# Fitting a minibinder to a fungal CENP-V/GFA domain

The target is a CENP-V/GFA domain-containing protein from Dikarya, or possibly one domain of it: MPTSNSHSNFPLSGSAQDGWSKEDEATATCFCGAVQLAFPTQGPGLVNTFVCHCHDCRKITASMFASNFTVADTHLKHLRGQENLTKFSQANTIKTHNSMTNYFCSTCGTLLYRVSSGSPGYSILRIGTIDDFDLQETKLKPQVEQFVEGRVAWLEKLNLGVPQVEGRMATAEDIHG

The starting design is a minibinder of 76 residues: QLENLSKEEAKDLFYQLLLEMRANPGEAGKTYREMEELFEAMADRYGEPVAQRILFEAQAQFRADVNAADAERRRQ

In silico complex, binder last:
């Protein structure tokens, strides 16, 4: 496995060569490199970090859970490729009828973030898109598992040492009708 | 009584519930239901977007405190 450089200009997984990580800000890049975001790693712009086991999250990520972090849009930067994002919006599985819009790279399909009409001004990014893998183990490690009733039985515990709750943290988002 | 809390009081209570949930993982479901009740009360009083902001502000402070504590433990 290639070693990553510790910070700026380190090699990334996938095709991109130019991710970076600073004390208070870092990048998330899609697989092909066309889309790159910068997000806060500290301060009030970084809201929470969590795993979601709900069926919608499993379906949209094509994985057994989603790993997420929420940022305030005032602290989120589209460094490049915002015009290369495509989106999918739906509300039919959401009890409150708020719309959920997922954004992904139109070239490589990487799912970058979602927004909810019930949480204006915030974006939910995917931890797996973070370029600095050490952040995934430290500042961006999930601090709660949500919708544990949806966890597949053979993945009984992620051993995160964090609270496990049924349903979502008290938010405007609804999952499933 | 929940419906009478100011925004700052609600934020403080959300923070305390997050602290309790982390300190007592086996009781997280009960504490989570208390958070849901608080959220619903704030949404009823101030509207859903404001209730969401209050909760997110508490979560941001809590995450920062957890990260700071974890960073200190890793250094030791």
């Amino acid at each position: 496995m290639p070693t990553s450089n510790s910070h700026s200009n380190f090699p990334l997984s996938g095709s991109a060569q130019d991710g970076w990580s600073k004390e208070d800000e870092a990048t998330a890049t899609c697989f092909c490199g066309a889309v790159q975001l910068a997000f806060p790693t500290q301060g009030p712009g970084l809201v929470n970090t969590f795993v979601c086991h709900c069926h919608d999250c499993r379906k949209i990520t094509a994985s057994m859970f989603a790993s997420n972090f929420t940022v305030a849009d005032t602290h989120l930067k589209h460094l490049r490729g915002q015009e290369n994002l495509t989106k999918f919006s739906q509300a039919n599985t959401i009890k409150t009828h708020n719309s959920m819009t997922n954004y992904f790279c139109s070239t490589c399909g990487t799912l970058l973030y979602r927004v909810s009409s019930g949480s204006p001004g915030y974006s939910i990014l995917r931890i797996g898109t973070i370029d600095d893998f050490d952040l995934q183990e430290t500042k961006l490690k999930p601090q709660v598992e949500q919708f544990v009733e949806g966890r597949v039985a053979w993945l009984e515990k992620l051993n995160l040492g964090v609270p496990q709750v049924e349903g979502r943290m008290a938010t405007a988002e609804d999952i499933h009708g | 009584q929940l419906e009478n809390l100011s925004k700052e009081e609600a934020k403080d209570l959300f923070y305390q519930l997050l602290l309790e949930m982390r300190a007592n993982p086996g009781e997280a479901g009960k504490t989570y239901r208390e958070m849901e009740e608080l959220f619903e009360a704030m949404a009823d009083r101030y509207g859903e977007p404001v209730a969401q902001r209050i909760l997110f502000e508490a979560q941001a402070q809590f995450r920062a405190d957890v990260n700071a504590a974890d960073a200190e433990r890793r250094r030791q």

The binder's third helix runs across target Pro44, Leu46, Val47 and Asn48, reaching target Ser119, Pro120 and Tyr122 at one end and target Lys139 and Gln143 toward the other. Its first two helices meet a target loop that includes Pro163 through Ala170.

All structures and outcomes here come from computational prediction rather than measurement, and real binding may differ. Each round mutates the best design so far, called the parent.

## The middle of helix 3

In round 1, the binder is changed by p.Gln59Ile/p.Arg63Thr, and predicted binding is severely impaired. In the parent, binder Gln59 hydrogen-bonds to target Asn48, and binder Arg63 to the backbone of target Gly43 and Leu46. The variant cannot be placed reliably, and either mutation could be responsible.

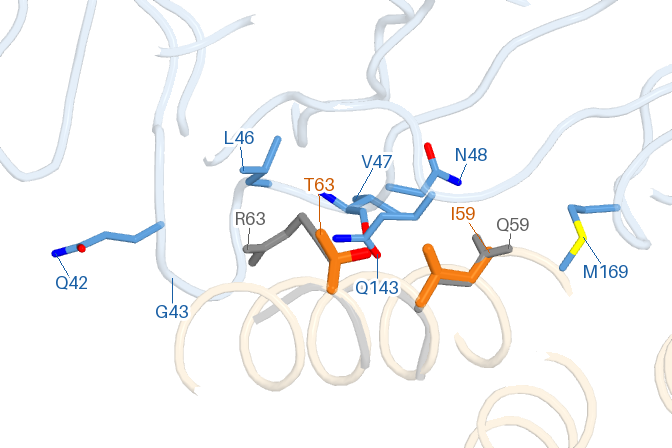
Mutations p.Gln59Ile/p.Arg63Thr overlaid on the parent's pose, with old side chains gray, new ones orange, and target residues including Gly43, Leu46 and Asn48 blue. Only one of the repeated predictions is pictured each time, with dashes for its possible hydrogen bonds; the text follows the consensus of the predictions, so the two can differ.

Against the parent, round 2's p.Gln59Met loses heavily on predicted affinity, and no dependable pose emerges. Methionine is about as long as glutamine but lacks its amide, suggesting that the hydrogen bond to target Asn48 matters.

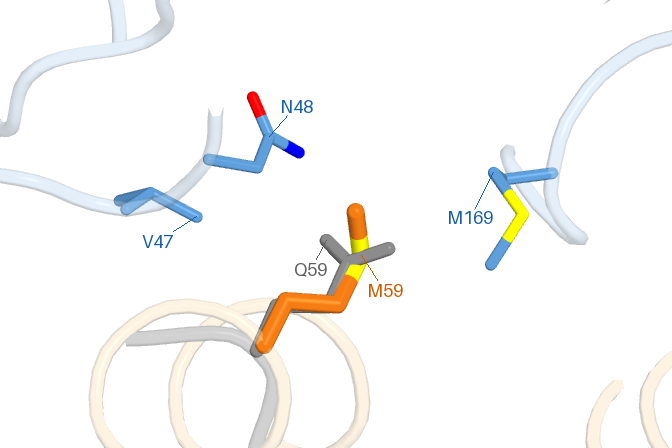
Mutation p.Gln59Met on the parent's pose, beside target Val47, Asn48 and Met169.

After p.Ala60Glu in round 3, the modelled interface is far less stable, and its geometry is uncertain. Binder Ala60 nestles against target Pro44 and Val47, sharing a backbone hydrogen bond with the latter. A long, charged side chain probably cannot fit there.

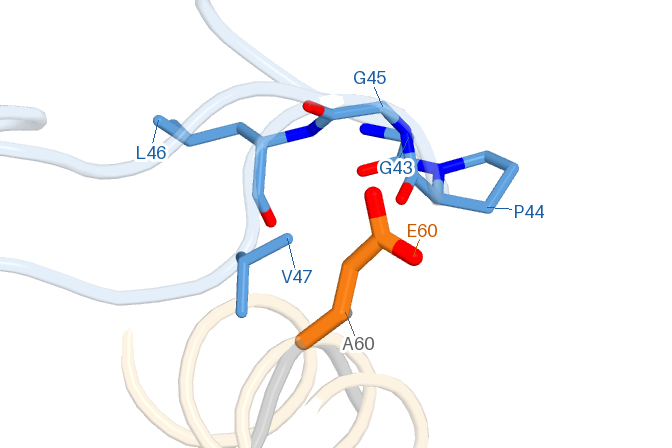
Mutation p.Ala60Glu on the parent's pose, near target Pro44 and Val47.

Round 4's p.Ala60Val yields a much looser predicted binder, again without a convincing pose. Valine keeps the position nonpolar, so the likely trouble is its branched bulk, which also suits a helix less well.

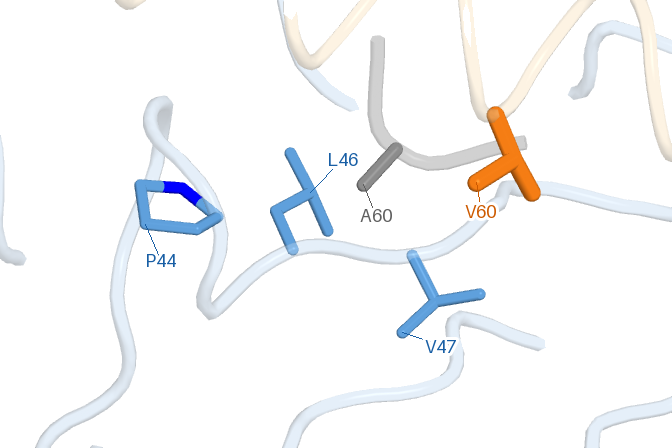
Mutation p.Ala60Val with target Pro44, Leu46 and Val47.

Round 5 sets p.Arg63Trp against the parent: the variant is predicted to bind tighter. Arginine's hydrogen bonds go, but the indole still touches target Leu46 and Gln143 and adds Thr49 and Lys139, so broader packing may compensate. Elsewhere, binder Arg53 bonds to the backbone of target Pro120, binder Ala64 meets target Gly43, and binder Ala60 loses its backbone bond. This variant becomes the parent.

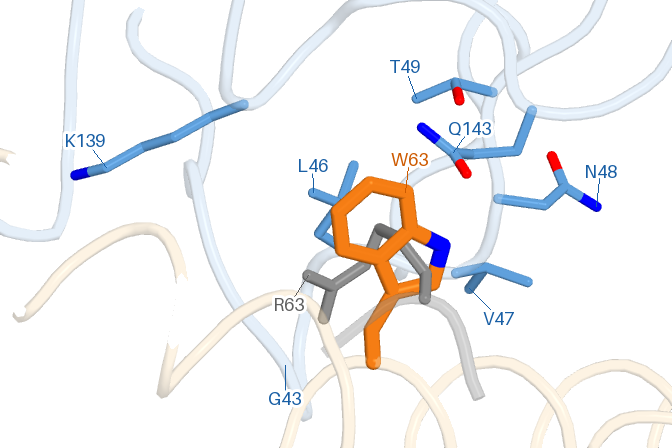
Mutation p.Arg63Trp among target Leu46, Thr49, Lys139 and Gln143.

## The aromatic positions and their surroundings

Round 6 introduces p.Arg22Lys/p.Tyr32Leu, with little net effect on computed binding. Binder Arg22 hydrogen-bonds to target Gln143, whereas lysine finds no lasting partner. Binder Tyr32 lies against target Val165, Arg168 and Met169 and bonds to that loop's backbone, whereas leucine meets target Pro44, Thr74 and His75. The binder sits in a different pose, so the tie does not show that leucine can do tyrosine's job. The parent stays.

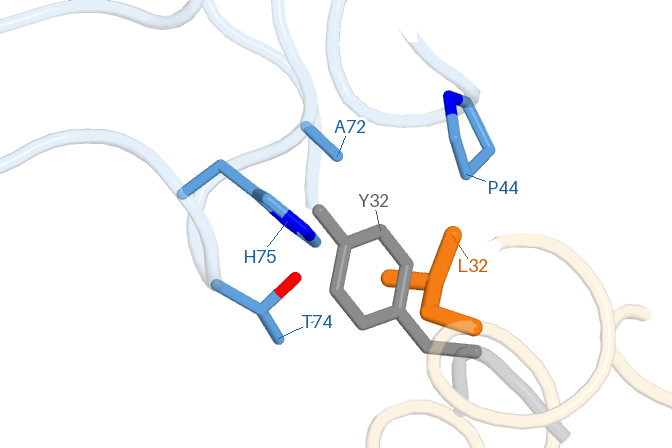
Mutation p.Tyr32Leu near target Pro44, Thr74 and His75, with the parent laid onto the new pose.

In round 7, p.Phe56Tyr roughly ties with the parent on predicted affinity. Either ring rests on target Val47, Thr70 and Tyr122. Tyrosine adds a hydrogen bond to target Arg168, and binder Leu55 gains contact with target Met169. The new bond may only repay the cost of taking the hydroxyl out of water. Phenylalanine is retained.

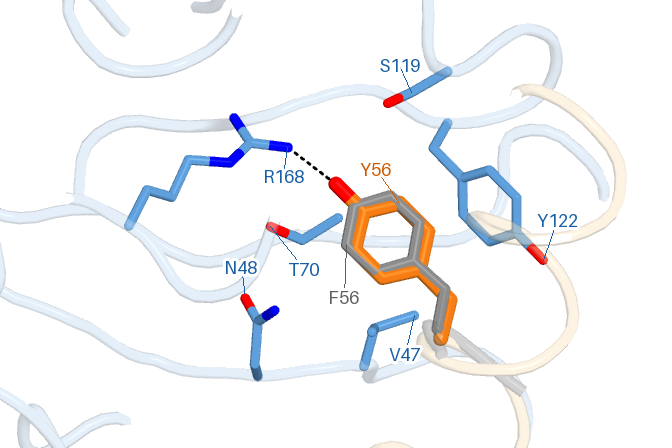
Mutation p.Phe56Tyr with target Val47, Thr70, Tyr122 and Arg168.

The interface after round 8's p.Tyr32Val/p.Ala64Leu is expected to be less stable, and no trustworthy pose is found. Valine probably cannot reach the target loop as tyrosine does, and leucine may crowd target Gly43, which binder Ala64 touches. Their effects cannot be separated.

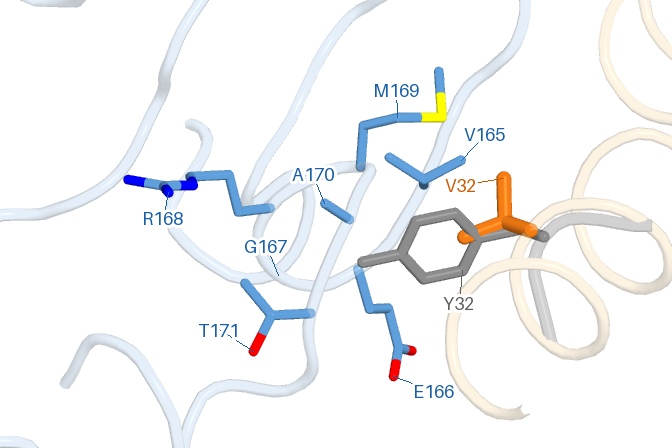
Mutation p.Tyr32Val on the parent's pose, facing target Val165, Arg168 and Met169.

Applying p.Gln59Met/p.Ala60Ser in round 9 yields a far looser predicted binder with no clear placement. Losing the amide that bonds to target Asn48 could suffice, as in round 2, so this says little about serine beside target Pro44 and Val47.

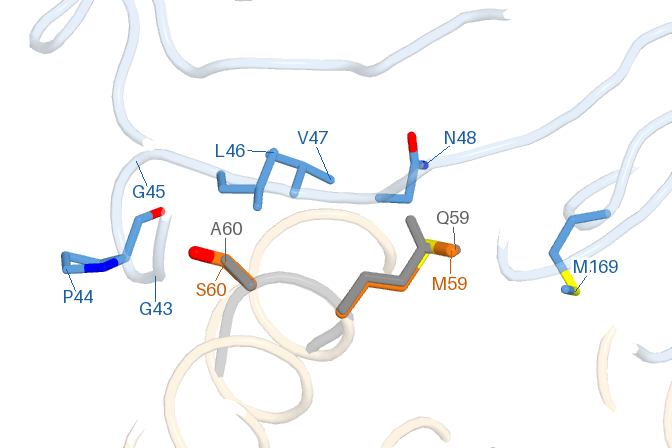
Mutations p.Gln59Met/p.Ala60Ser on the parent's pose, by target Pro44, Val47 and Asn48.

Round 10 compares p.Lys7Glu/p.Gly29Gln with the parent: the variant binds tighter in the prediction. Binder Gln29 hydrogen-bonds to the backbone of target Glu166, where glycine has no persistent contact, while binder Arg53 loses its bond to target Pro120. Binder position 7 has no steady partner before or after, though its charge reversal could act indirectly. Neither mutation can take sole credit, and both are carried forward.

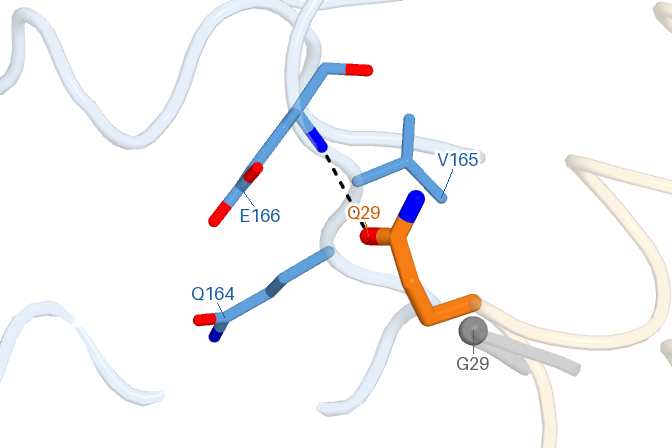
Mutation p.Gly29Gln beside target Gln164, Val165 and Glu166.

## The first turns of helix 3

Round 11 changes the binder by p.Glu57Asp, and predicted binding suffers. Either acid only grazes target Tyr122. Binder Gln52 gains a hydrogen bond to target Ser119, and binder Phe39 loses touch with target Thr171. These contacts do not readily explain the decline.

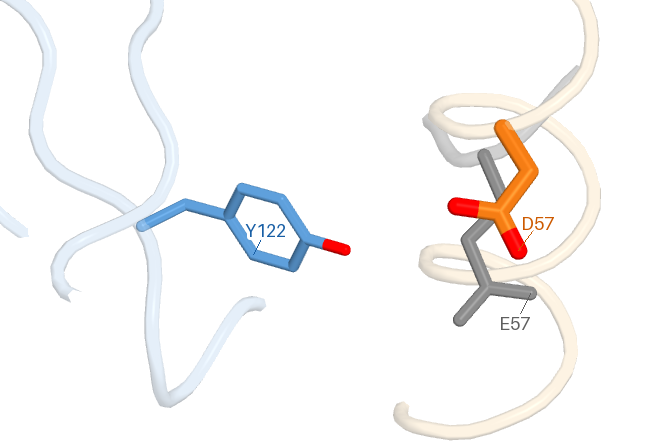
Mutation p.Glu57Asp next to target Tyr122.

Against the parent, round 12's p.Gln59Ile loses badly on computed affinity. Isoleucine still lies against target Val47 and Asn48, but the hydrogen bond to Asn48 is gone. Together with the methionine result, this suggests that filling the space is not enough without the amide.

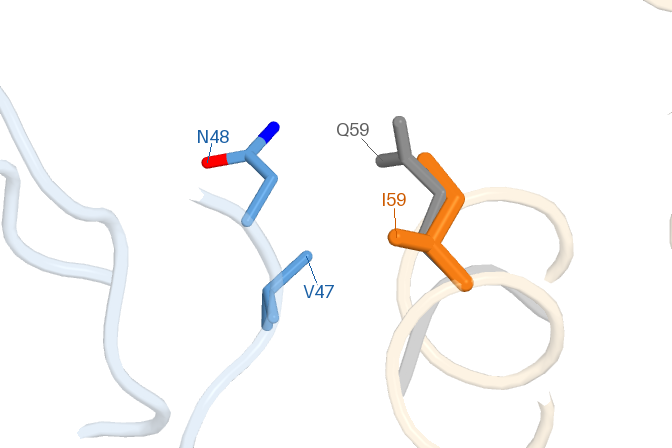
Mutation p.Gln59Ile with target Val47 and Asn48.

With p.Pro49Asp/p.Arg53Phe in round 13, the modelled interface is less stable. Phenylalanine settles against target Tyr122, which arginine only brushes, but aspartate trades proline's packing on target Pro120 for glancing contact with it and Gly118. Binder Glu48 meets target Ala172 but loses its bond to target Asn98, and binder Gln52 leaves target Ser119. The losses plausibly outweigh the new packing.

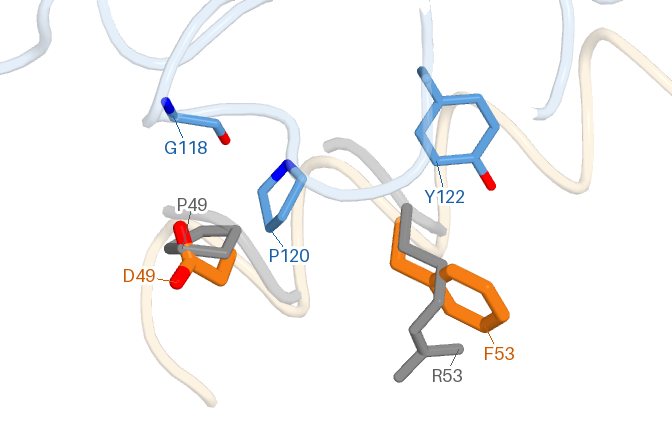
Mutations p.Pro49Asp/p.Arg53Phe near target Gly118, Pro120 and Tyr122.

Round 14's p.Gln52Ser yields a tighter predicted binder. Serine keeps glutamine's contact with target Ser119 and adds a hydrogen bond to the backbone of target Gly118. Binder Glu48 now touches target Gly118, and binder Phe56 touches target Ser119, as though the shorter side chain lets the helix fit this loop more snugly. The mutation is kept.

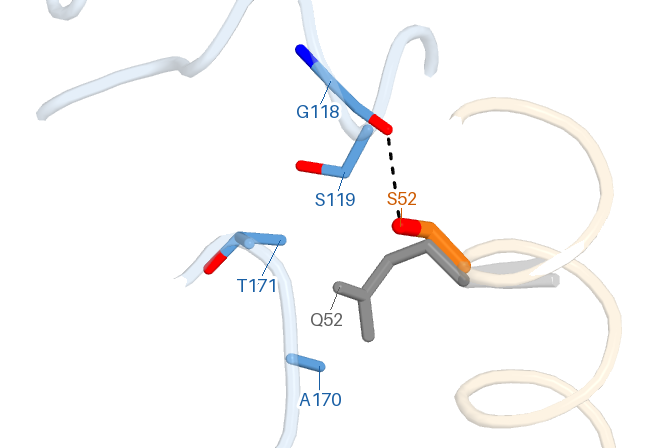
Mutation p.Gln52Ser beside target Gly118 and Ser119.

## Helix 2 and the center of the site

Round 15 sets p.Tyr32Trp/p.Trp63Leu against the parent: the variant is predicted to bind far tighter. Binder Trp32 keeps tyrosine's packing on target Val165, Arg168 and Met169, drops Gly167 and reaches Gln146. It bonds to the backbone of target Glu166, replacing tyrosine's bonds to target Gly167, Arg168 and Met169.

Binder Trp63 by now touches only target Gln143, while leucine also meets target Leu46 and Asn48. Hydrogen bonds return between binder Arg22 and target Gln143, binder Ala60 and target Val47, and binder Asn67 and target Lys139. The whole binder seems better seated, though each mutation's share is unknown. Both enter the parent.

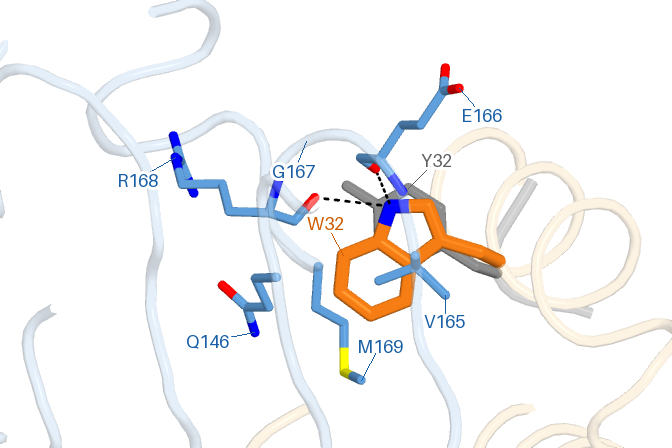
Mutation p.Tyr32Trp among target Gln146, Val165, Glu166, Arg168 and Met169.

In round 16, the reversion p.Gln29Gly has essentially no effect on predicted binding. Glutamine's packing and hydrogen bond with target Glu166 vanish, so they appear dispensable, at least in this parent, where binder Trp32 also bonds to that residue's backbone. The parent keeps glutamine.

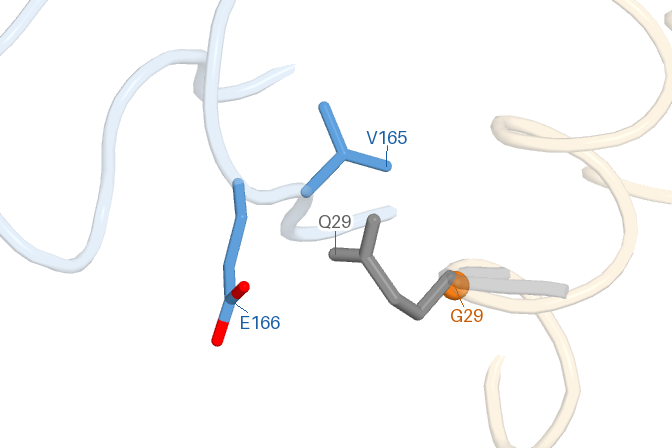
Mutation p.Gln29Gly by target Val165 and Glu166.

Round 17's p.Gln59Arg/p.Leu63Lys loses to the parent by a wide margin on predicted affinity, leaving no reliable pose. The amide facing target Asn48 and the leucine against target Leu46, Asn48 and Gln143 both become long, positive side chains. Earlier rounds make binder position 59 the stronger suspect, but lysine may contribute.

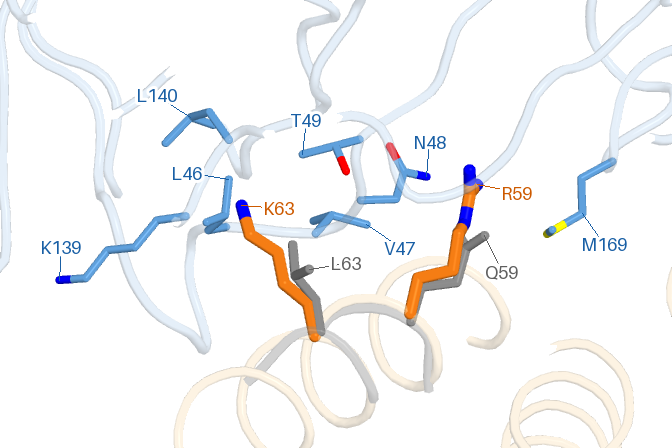
Mutations p.Gln59Arg/p.Leu63Lys on the parent's pose, near target Leu46, Val47 and Asn48.

## The whole interface

The best design is the one from round 15, which carries p.Lys7Glu/p.Gly29Gln/p.Tyr32Trp/p.Gln52Ser/p.Arg63Leu relative to the start. It is predicted to bind far better than the starting design, with a confidently modelled interface.

Its sequence is: QLENLSEEEAKDLFYQLLLEMRANPGEAQKTWREMEELFEAMADRYGEPVASRILFEAQAQFLADVNAADAERRRQ

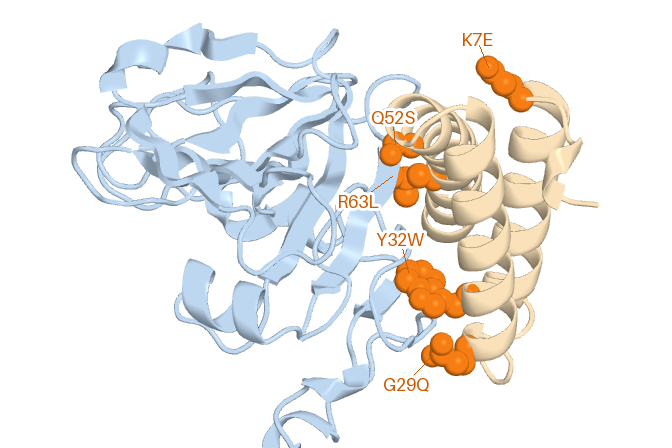
The final complex, with the target pale blue, the binder pale orange, and side chains that differ from the start as orange spheres.

At the center of the site, the predictions favor binder Gln59, whose amide bonds to target Asn48, and a small Ala60 that lets the helix approach target Pro44 and Val47. They also favor the pairing of a large aromatic, binder Trp32, against the target loop from Val165 to Met169 with a nonpolar binder Leu63 beside target Leu46 and Gln143.

Near target Gly118 and Ser119, short, polar serine is preferred to glutamine at binder position 52. Either phenylalanine or tyrosine serves at binder position 56, over target Val47 and Tyr122. Binder Glu7 and Gln29 help as a pair, although the glutamine appears optional in the final design.

The predictions argue most strongly against replacing binder Gln59 with a nonpolar residue or enlarging binder Ala60 to valine or glutamate. They also disfavor aspartate at binder position 57 and the combinations p.Pro49Asp/p.Arg53Phe, p.Tyr32Val/p.Ala64Leu and p.Gln59Arg/p.Leu63Lys.